# Designing a minibinder for the probable kinase At5g41260

A tyrosine, with its broad ring and polar tip, stands out on the helical surface studied here. It belongs to the probable serine/threonine-protein kinase At5g41260 from Rosaceae, possibly represented by just one domain.

Target sequence: MWTDQMQETLDSKKKGDSAFKHKDFRTTIECYSQFIDVGTMVSPTIFARRGLSYLMNGMPQEALNDATQAQVISPTWHIASYLQAAALSALGNGQ

Starting binder, 69 residues: QKSEKEEMIEAIRFMIRELEKLIKELKKKLKEAEKSDDGDEVEELEDDIYVLRLLIEVYRRLIKKLKKQ

Predicted structure:
């Protein structure tokens, strides 16, 4: 049933939100990725949170991609700009 | 060449100082939102402050990595 898929999508976001607030960045990435794959409209906050979680897990290229998406959705949002700068710095320091 | 690492560290420290300023401004707005009993704004501001603190942690880790090189 179509409503079951929508409930699973909302559950993924809720699990991601909880994981993010508990600094469980691996779970955050998994849950938000499921939400993004199914969602038709995704807040720039979700991309920024997944991007930050990628950085905390040492995955700066993936973080840069998410920071870029957050900027596309909300071009004047300072958090996305700082996330992008952090990802670029980490890529330049990837030794 | 030896100043290149130092220049990057200073750029990151500048970003941290800017994030700390933003957190201060958000904390002022948080107090006003609490006085207004605007629960949705309080939650949004608390989330923003939490994200900014994590960004500062990322930047501090980057400085540590640069100093180990």
């Amino acid at each position: 049933m179509w409503t079951d898929q929508m409930q699973e999508t909302l559950d993924s976001k809720k699990k991601g939100d909880s994981a993010f607030k508990h600094k469980d960045f691996r779970t955050t990435i998994e849950c938000y990725s499921q939400f993004i794959d199914v969602g038709t409209m995704v807040s720039p906050t979700i991309f920024a949170r997944r991007g930050l979680s990628y950085l905390m897990n040492g995955m700066p290229q993936e973080a840069l991609n998410d920071a870029t998406q957050a900027q596309v959705i909300s071009p004047t949002w300072h958090i996305a700009s700082y996330l992008q700068a952090a990802a670029l710095s980490a890529l330049g320091n990837g030794q | 060449q030896k100043s290149e690492k130092e220049e990057m560290i200073e750029a990151i420290r500048f970003m941290i100082r800017e994030l700390e300023k933003l957190i201060k401004e958000l904390k002022k707005k948080l107090k006003e939102a609490e006085k207004s009993d605007d629960g949705d704004e309080v939650e949004e501001l608390e989330d923003d402050i939490y994200v900014l603190r994590l960004l500062i942690e990322v930047y501090r880790r980057l400085i540590k990595k640069l100093k180990k090189q």

All structures and changes in binding described here are computed predictions, and none is confirmed by measurement.

That tyrosine, target Y82, touches both binder helices. The binder's second helix supplies most contacts, running from target F20 past I79 to N93. Each trial makes one mutation in the parent sequence, the best design so far, and is compared with it.

## The middle of the second helix

Trial 1. What does L to M at position 55 do?

Prediction: It comes out behind. Leucine rests against target L52, Y82 and L83, whereas methionine keeps only the latter two. Both are hydrophobic, so the branched shape probably matters.

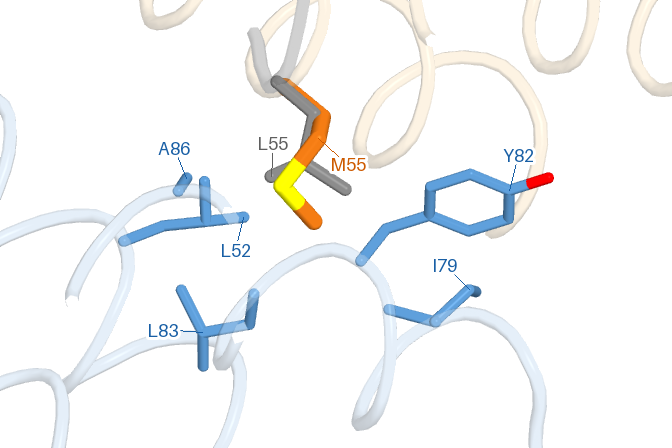
L to M at position 55, with the old side chain gray, the new one orange, and target residues including L52, Y82 and L83 blue. These views use one predicted model apiece and draw its polar contacts as dashes; the discussion ignores those that don't recur across predictions.

Trial 2. How does L to Y at position 55 fare?

Prediction: It is far inferior by the score, and the binder has no reliable placement. A rigid ring may be too bulky for leucine's space among target L52, Y82 and L83.

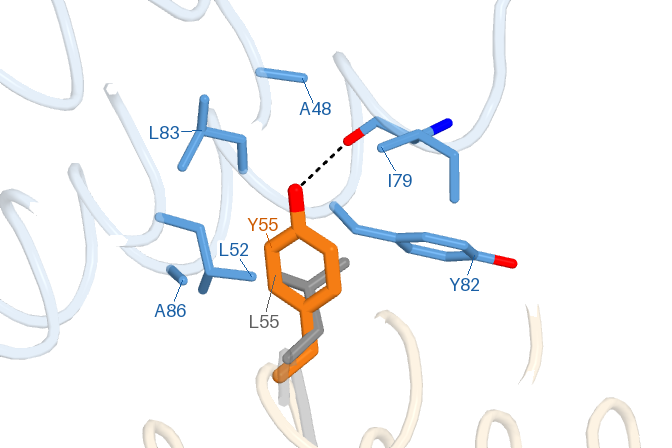
L to Y at position 55, near target L52, Y82 and L83.

Trial 3. What follows from Y to D at position 50?

Prediction: Predicted binding is reduced. Tyrosine hydrogen-bonds to the backbone of target F20 and K21 and lies against both, as well as K23. Aspartate keeps no steady contact, probably being too short despite the attractive lysines nearby.

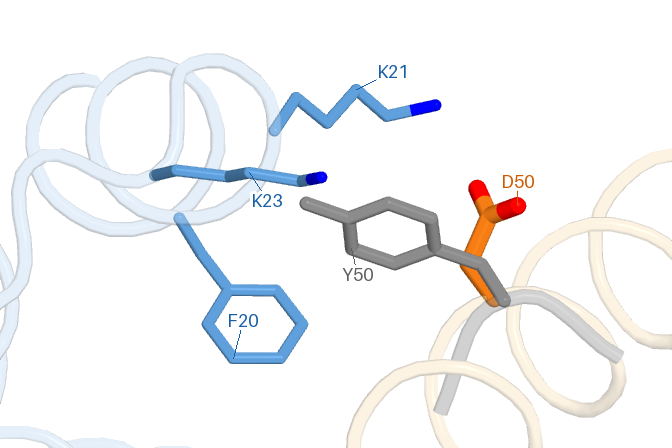
Y to D at position 50, near target F20, K21 and K23.

Trial 4. What about V to N at position 51?

Prediction: The mutant falls far behind, and its docking is uncertain. Valine sits against target F20 and I79, oily neighbors that would likely leave asparagine's amide without hydrogen-bond partners.

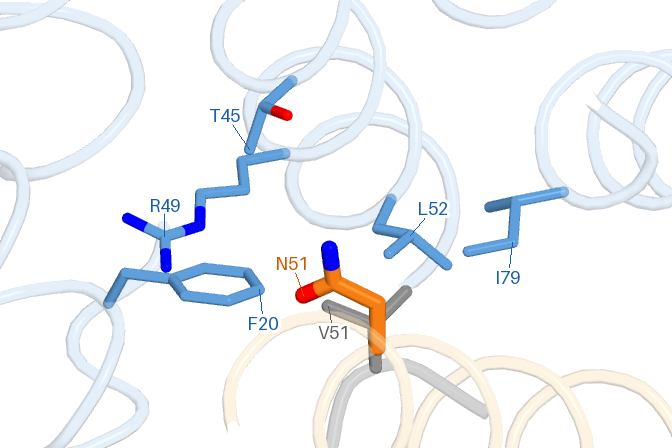
V to N at position 51, near target F20 and I79.

## The edges and ends of the second helix

Trial 5. How does E to A at position 57 compare?

Prediction: It is inferior by the score. Glutamate leans on target M56, and alanine loses that contact. Binder V51 gains target L52 and binder R61 hydrogen-bonds to the M56 backbone, but these apparently do not compensate.

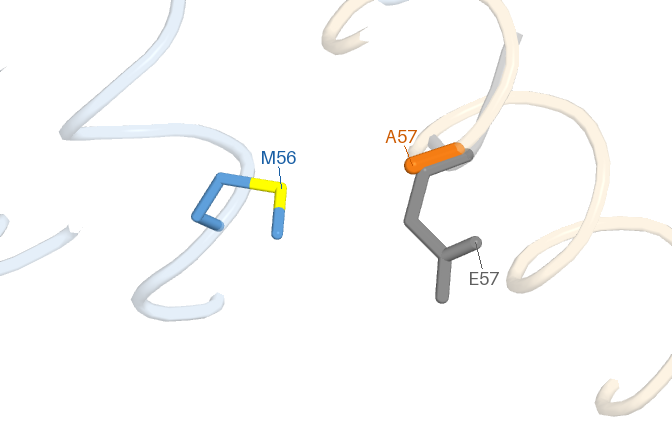
E to A at position 57, near target M56.

Trial 6. What is the effect of E to S at position 43?

Prediction: Predicted binding is essentially unchanged. Neither residue holds a steady target contact in this comparison, so the negative charge seems dispensable.

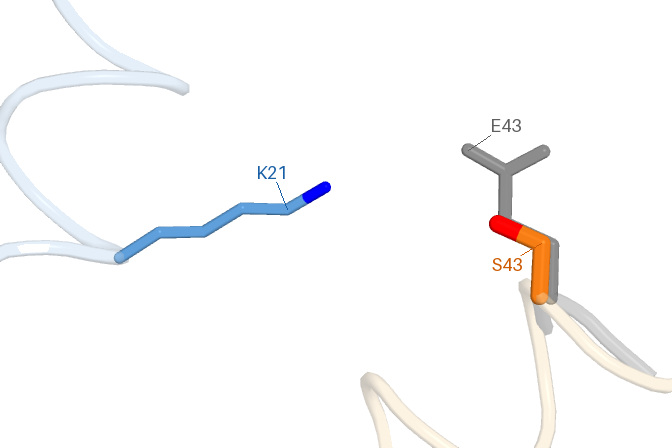
E to S at position 43, near target K21.

Trial 7. What happens with L to Q at position 54?

Prediction: Predicted binding is sharply reduced, and no dependable arrangement emerges. Leucine covers target F20, F25 and L52. Glutamine is similar in size, which suggests that polarity is the problem on this hydrophobic patch.

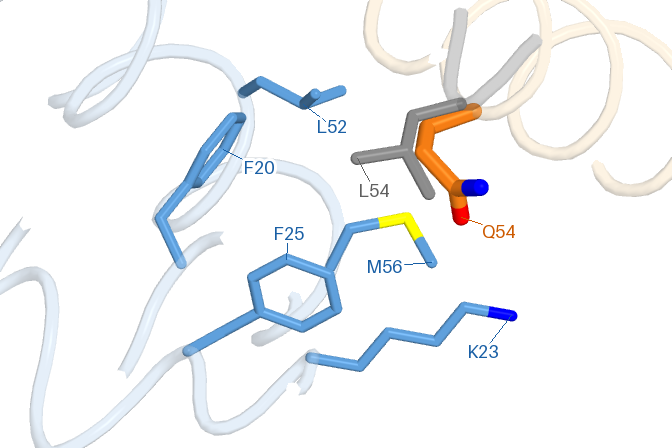
L to Q at position 54, near target F20, F25 and L52.

Trial 8. How does L to E at position 66 turn out?

Prediction: It scores about level with the parent sequence. Both side chains touch target N93, a polar residue at the rim, where water can probably still reach a charge.

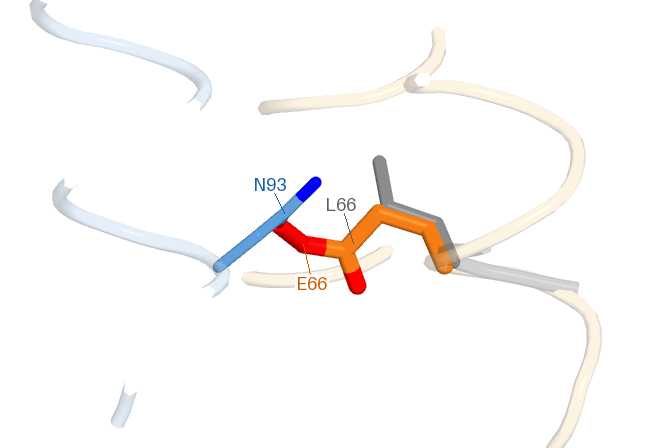
L to E at position 66, near target N93.

Trial 9. And L to V at position 66?

Prediction: Predicted binding hardly moves. The shorter valine only grazes target N93, so leucine's fuller contact appears to contribute little.

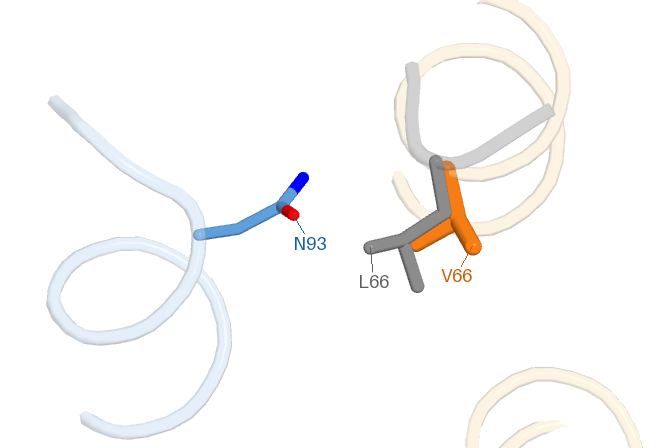
L to V at position 66, near target N93.

## Around target I79 and its neighbors

Trial 10. What does V to M at position 51 bring?

Prediction: It comes out ahead and is carried forward. Methionine retains valine's contacts with target F20 and I79 and adds target L52 and W77. Its longer nonpolar chain plausibly fills space that valine leaves empty. Elsewhere, binder L22 replaces E18 against target Y82, binder L62 gains target S89, and binder Y50 lets go of target K21.

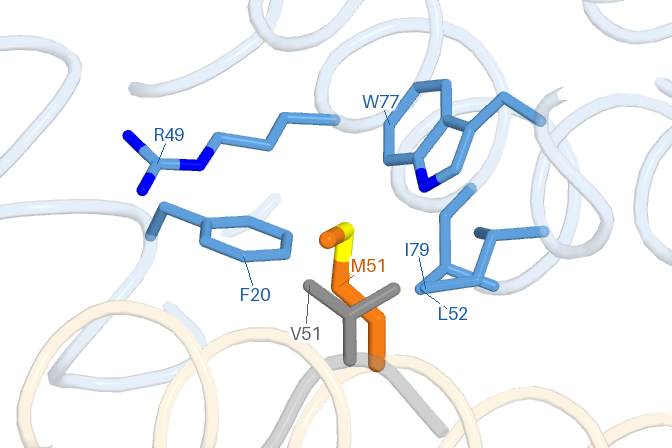
V to M at position 51, near target F20, L52, W77 and I79.

Trial 11. What results from L to Y at position 22?

Prediction: Predicted binding is improved, and the mutation joins M51 in the parent sequence. On the first helix, leucine touches only target Y82, while tyrosine also reaches target H78. A broad ring probably suits these aromatic neighbors, although binder M15 loses its contact with Y82.

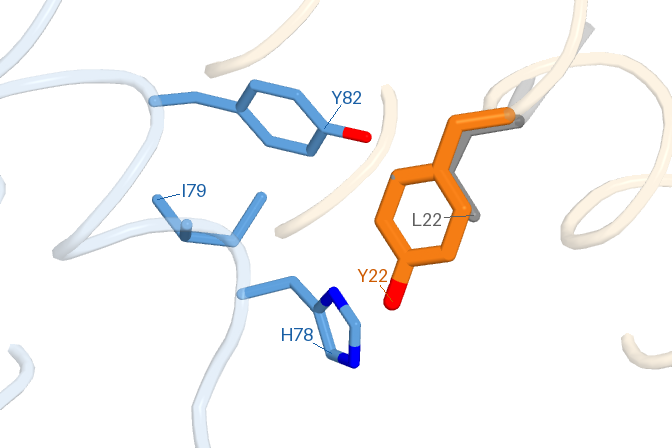
L to Y at position 22, near target H78 and Y82.

## Along the second helix

Trial 12. How does E to Q at position 46 perform?

Prediction: The two designs are about even by the score. Neither side chain steadily touches the target, so removing the charge has little to disturb.

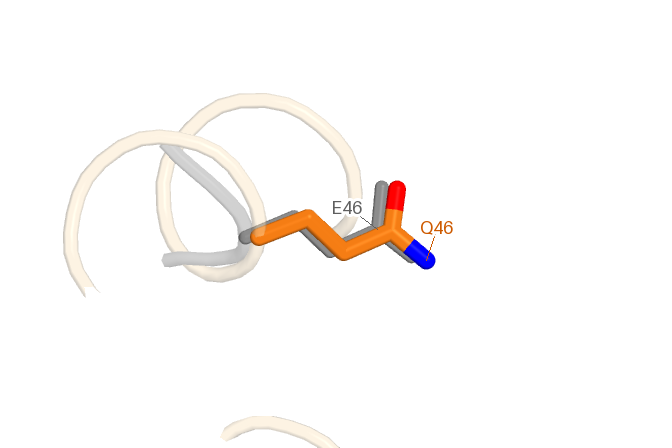
E to Q at position 46, with no target residue close enough to draw.

Trial 13. What comes of E to G at position 57?

Prediction: It lands far behind. Glutamate now only brushes target M56, and glycine has no steady contact, while binder M15 regains target Y82. These small shifts do not explain the loss. Glycine may destabilize the helix, which would fit the milder penalty for helix-friendly alanine.

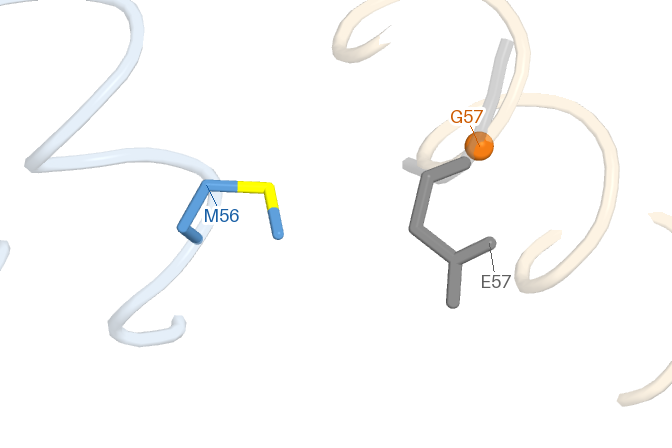
E to G at position 57, near target M56.

Trial 14. Where does L to M at position 52 leave the design?

Prediction: It is markedly inferior by the score. Leucine touches target I79 and Y82, but methionine keeps only I79. Binder Y22 also loses Y82, and binder L62 loses target S89. Binder M15 gains contact with Y82 and binder Y59 bonds to its backbone, so the interface seems to settle into a less favorable fit.

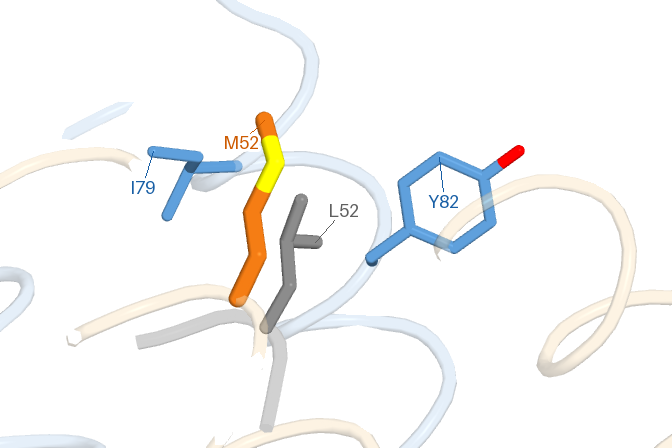
L to M at position 52, near target I79 and Y82.

## Across both binder helices

Trial 15. What does I to Y at position 12 change?

Prediction: The mutant is superior by the score and becomes the parent sequence. Isoleucine has no steady target contact. Tyrosine rests on target S89 and hydrogen-bonds to both its backbone and target N93, while binder M15 returns to target Y82. A long side chain with a polar tip appears well matched to this rim.

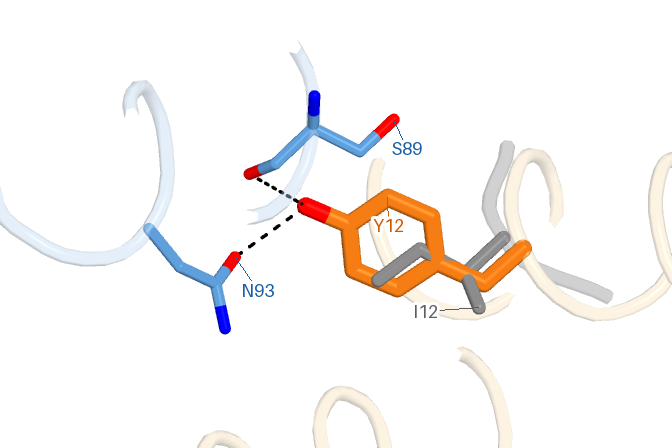
I to Y at position 12, near target S89 and N93.

Trial 16. How does L to Q at position 52 fare?

Prediction: Predicted binding is greatly reduced. Both residues touch target I79, but binder D48 loses that residue, binder L62 loses target N93, and several other contacts rearrange. Since hydrophobic methionine also suffers here, leucine's shape probably matters, perhaps in packing the binder's own helices.

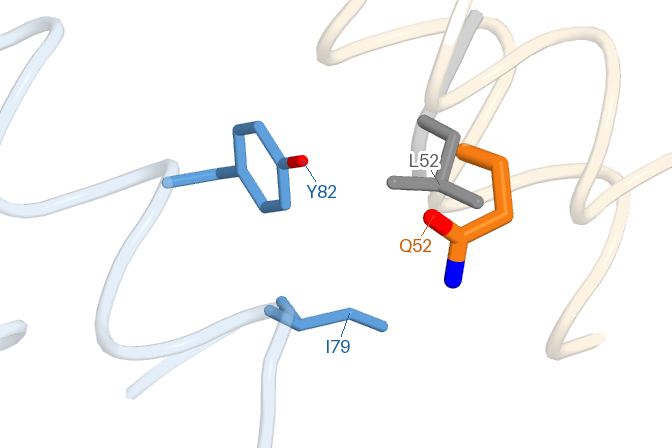
L to Q at position 52, near target I79 and Y82.

Trial 17. What about K to G at position 21 of the binder?

Prediction: It finishes about level. Neither residue steadily contacts the target, and binder E57 settles against target M56 without evident benefit. Glycine is tolerated here, unlike at position 57, for reasons the contacts do not reveal.

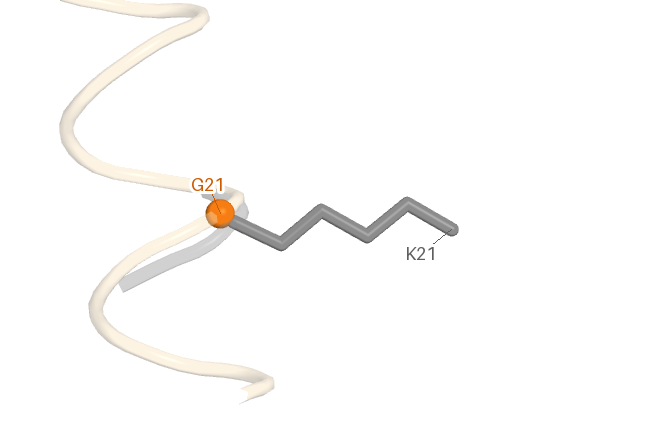
K to G at binder position 21, with no target residue close enough to draw.

## The hydrophobic center

Trial 18. What happens with L to K at position 55?

Prediction: It comes out far behind, with no trustworthy binding geometry. Lysine would bring a charge among target L52, Y82 and L83, probably at a steep cost in lost hydration. Leucine outperforms every replacement tried here.

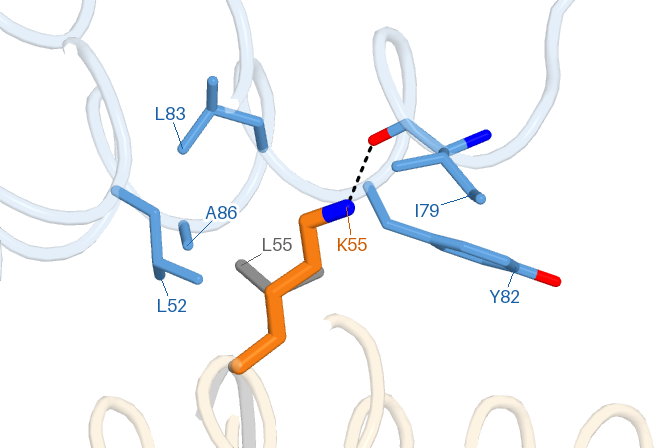
L to K at position 55, near target L52, Y82 and L83.

Trial 19. How does L to V at position 54 compare?

Prediction: Predicted binding is about the same, so leucine stays. In this parent sequence it touches target F20 and F25, whereas valine touches target F25, L52 and M56. Binder E57, V58 and R61 also meet M56, while binder L55 loses target L83. Together with the glutamine result, this suggests that nonpolar character matters more than exact size.

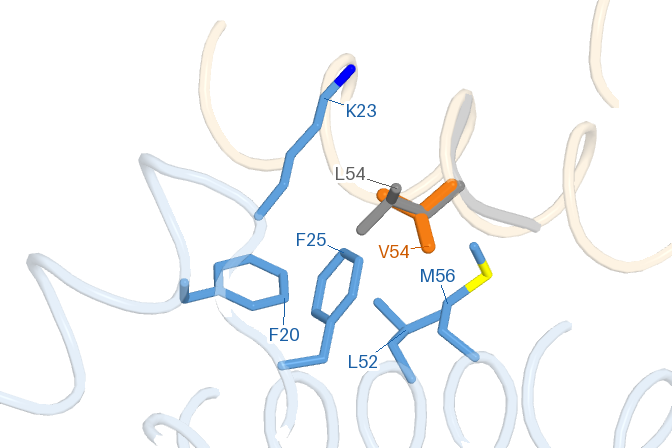
L to V at position 54, near target F20, F25, L52 and M56.

## What the target wants from a binder

The best design combines V to M at position 51, L to Y at position 22 and I to Y at position 12. It comes out far ahead of the start in the prediction, and its interface is modelled with confidence.

Final binder: QKSEKEEMIEAYRFMIRELEKYIKELKKKLKEAEKSDDGDEVEELEDDIYMLRLLIEVYRRLIKKLKKQ

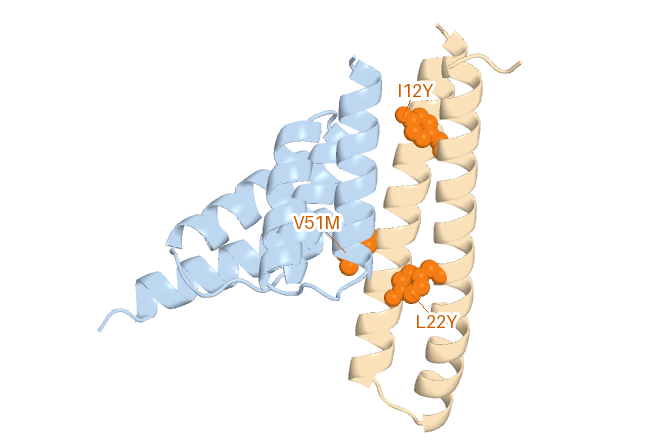
The final complex, with the target pale blue, the binder pale orange and the side chains that differ from the start as orange spheres.

The predictions favor a hydrophobic center on the binder's second helix. Position 51 does best with methionine reaching target F20, L52, W77 and I79. Positions 52 and 55 prefer leucine, even over methionine, while position 54 accepts leucine or valine.

Around that center, the predictions favor binder tyrosines: Y50 beside target F20 and K23, Y22 against target H78 and Y82, and Y12 hydrogen-bonding at target S89 and N93. Position 57 prefers glutamate to the smaller residues tried. Binder positions 21, 43, 46 and 66 tolerate the mutations tested, although E43 forms a salt bridge with target K21 in the final model.

The changes to avoid, by these predictions, are polar or charged side chains at binder positions 51, 52, 54 and 55, a bulky ring at 55, aspartate at 50, and alanine or especially glycine at 57.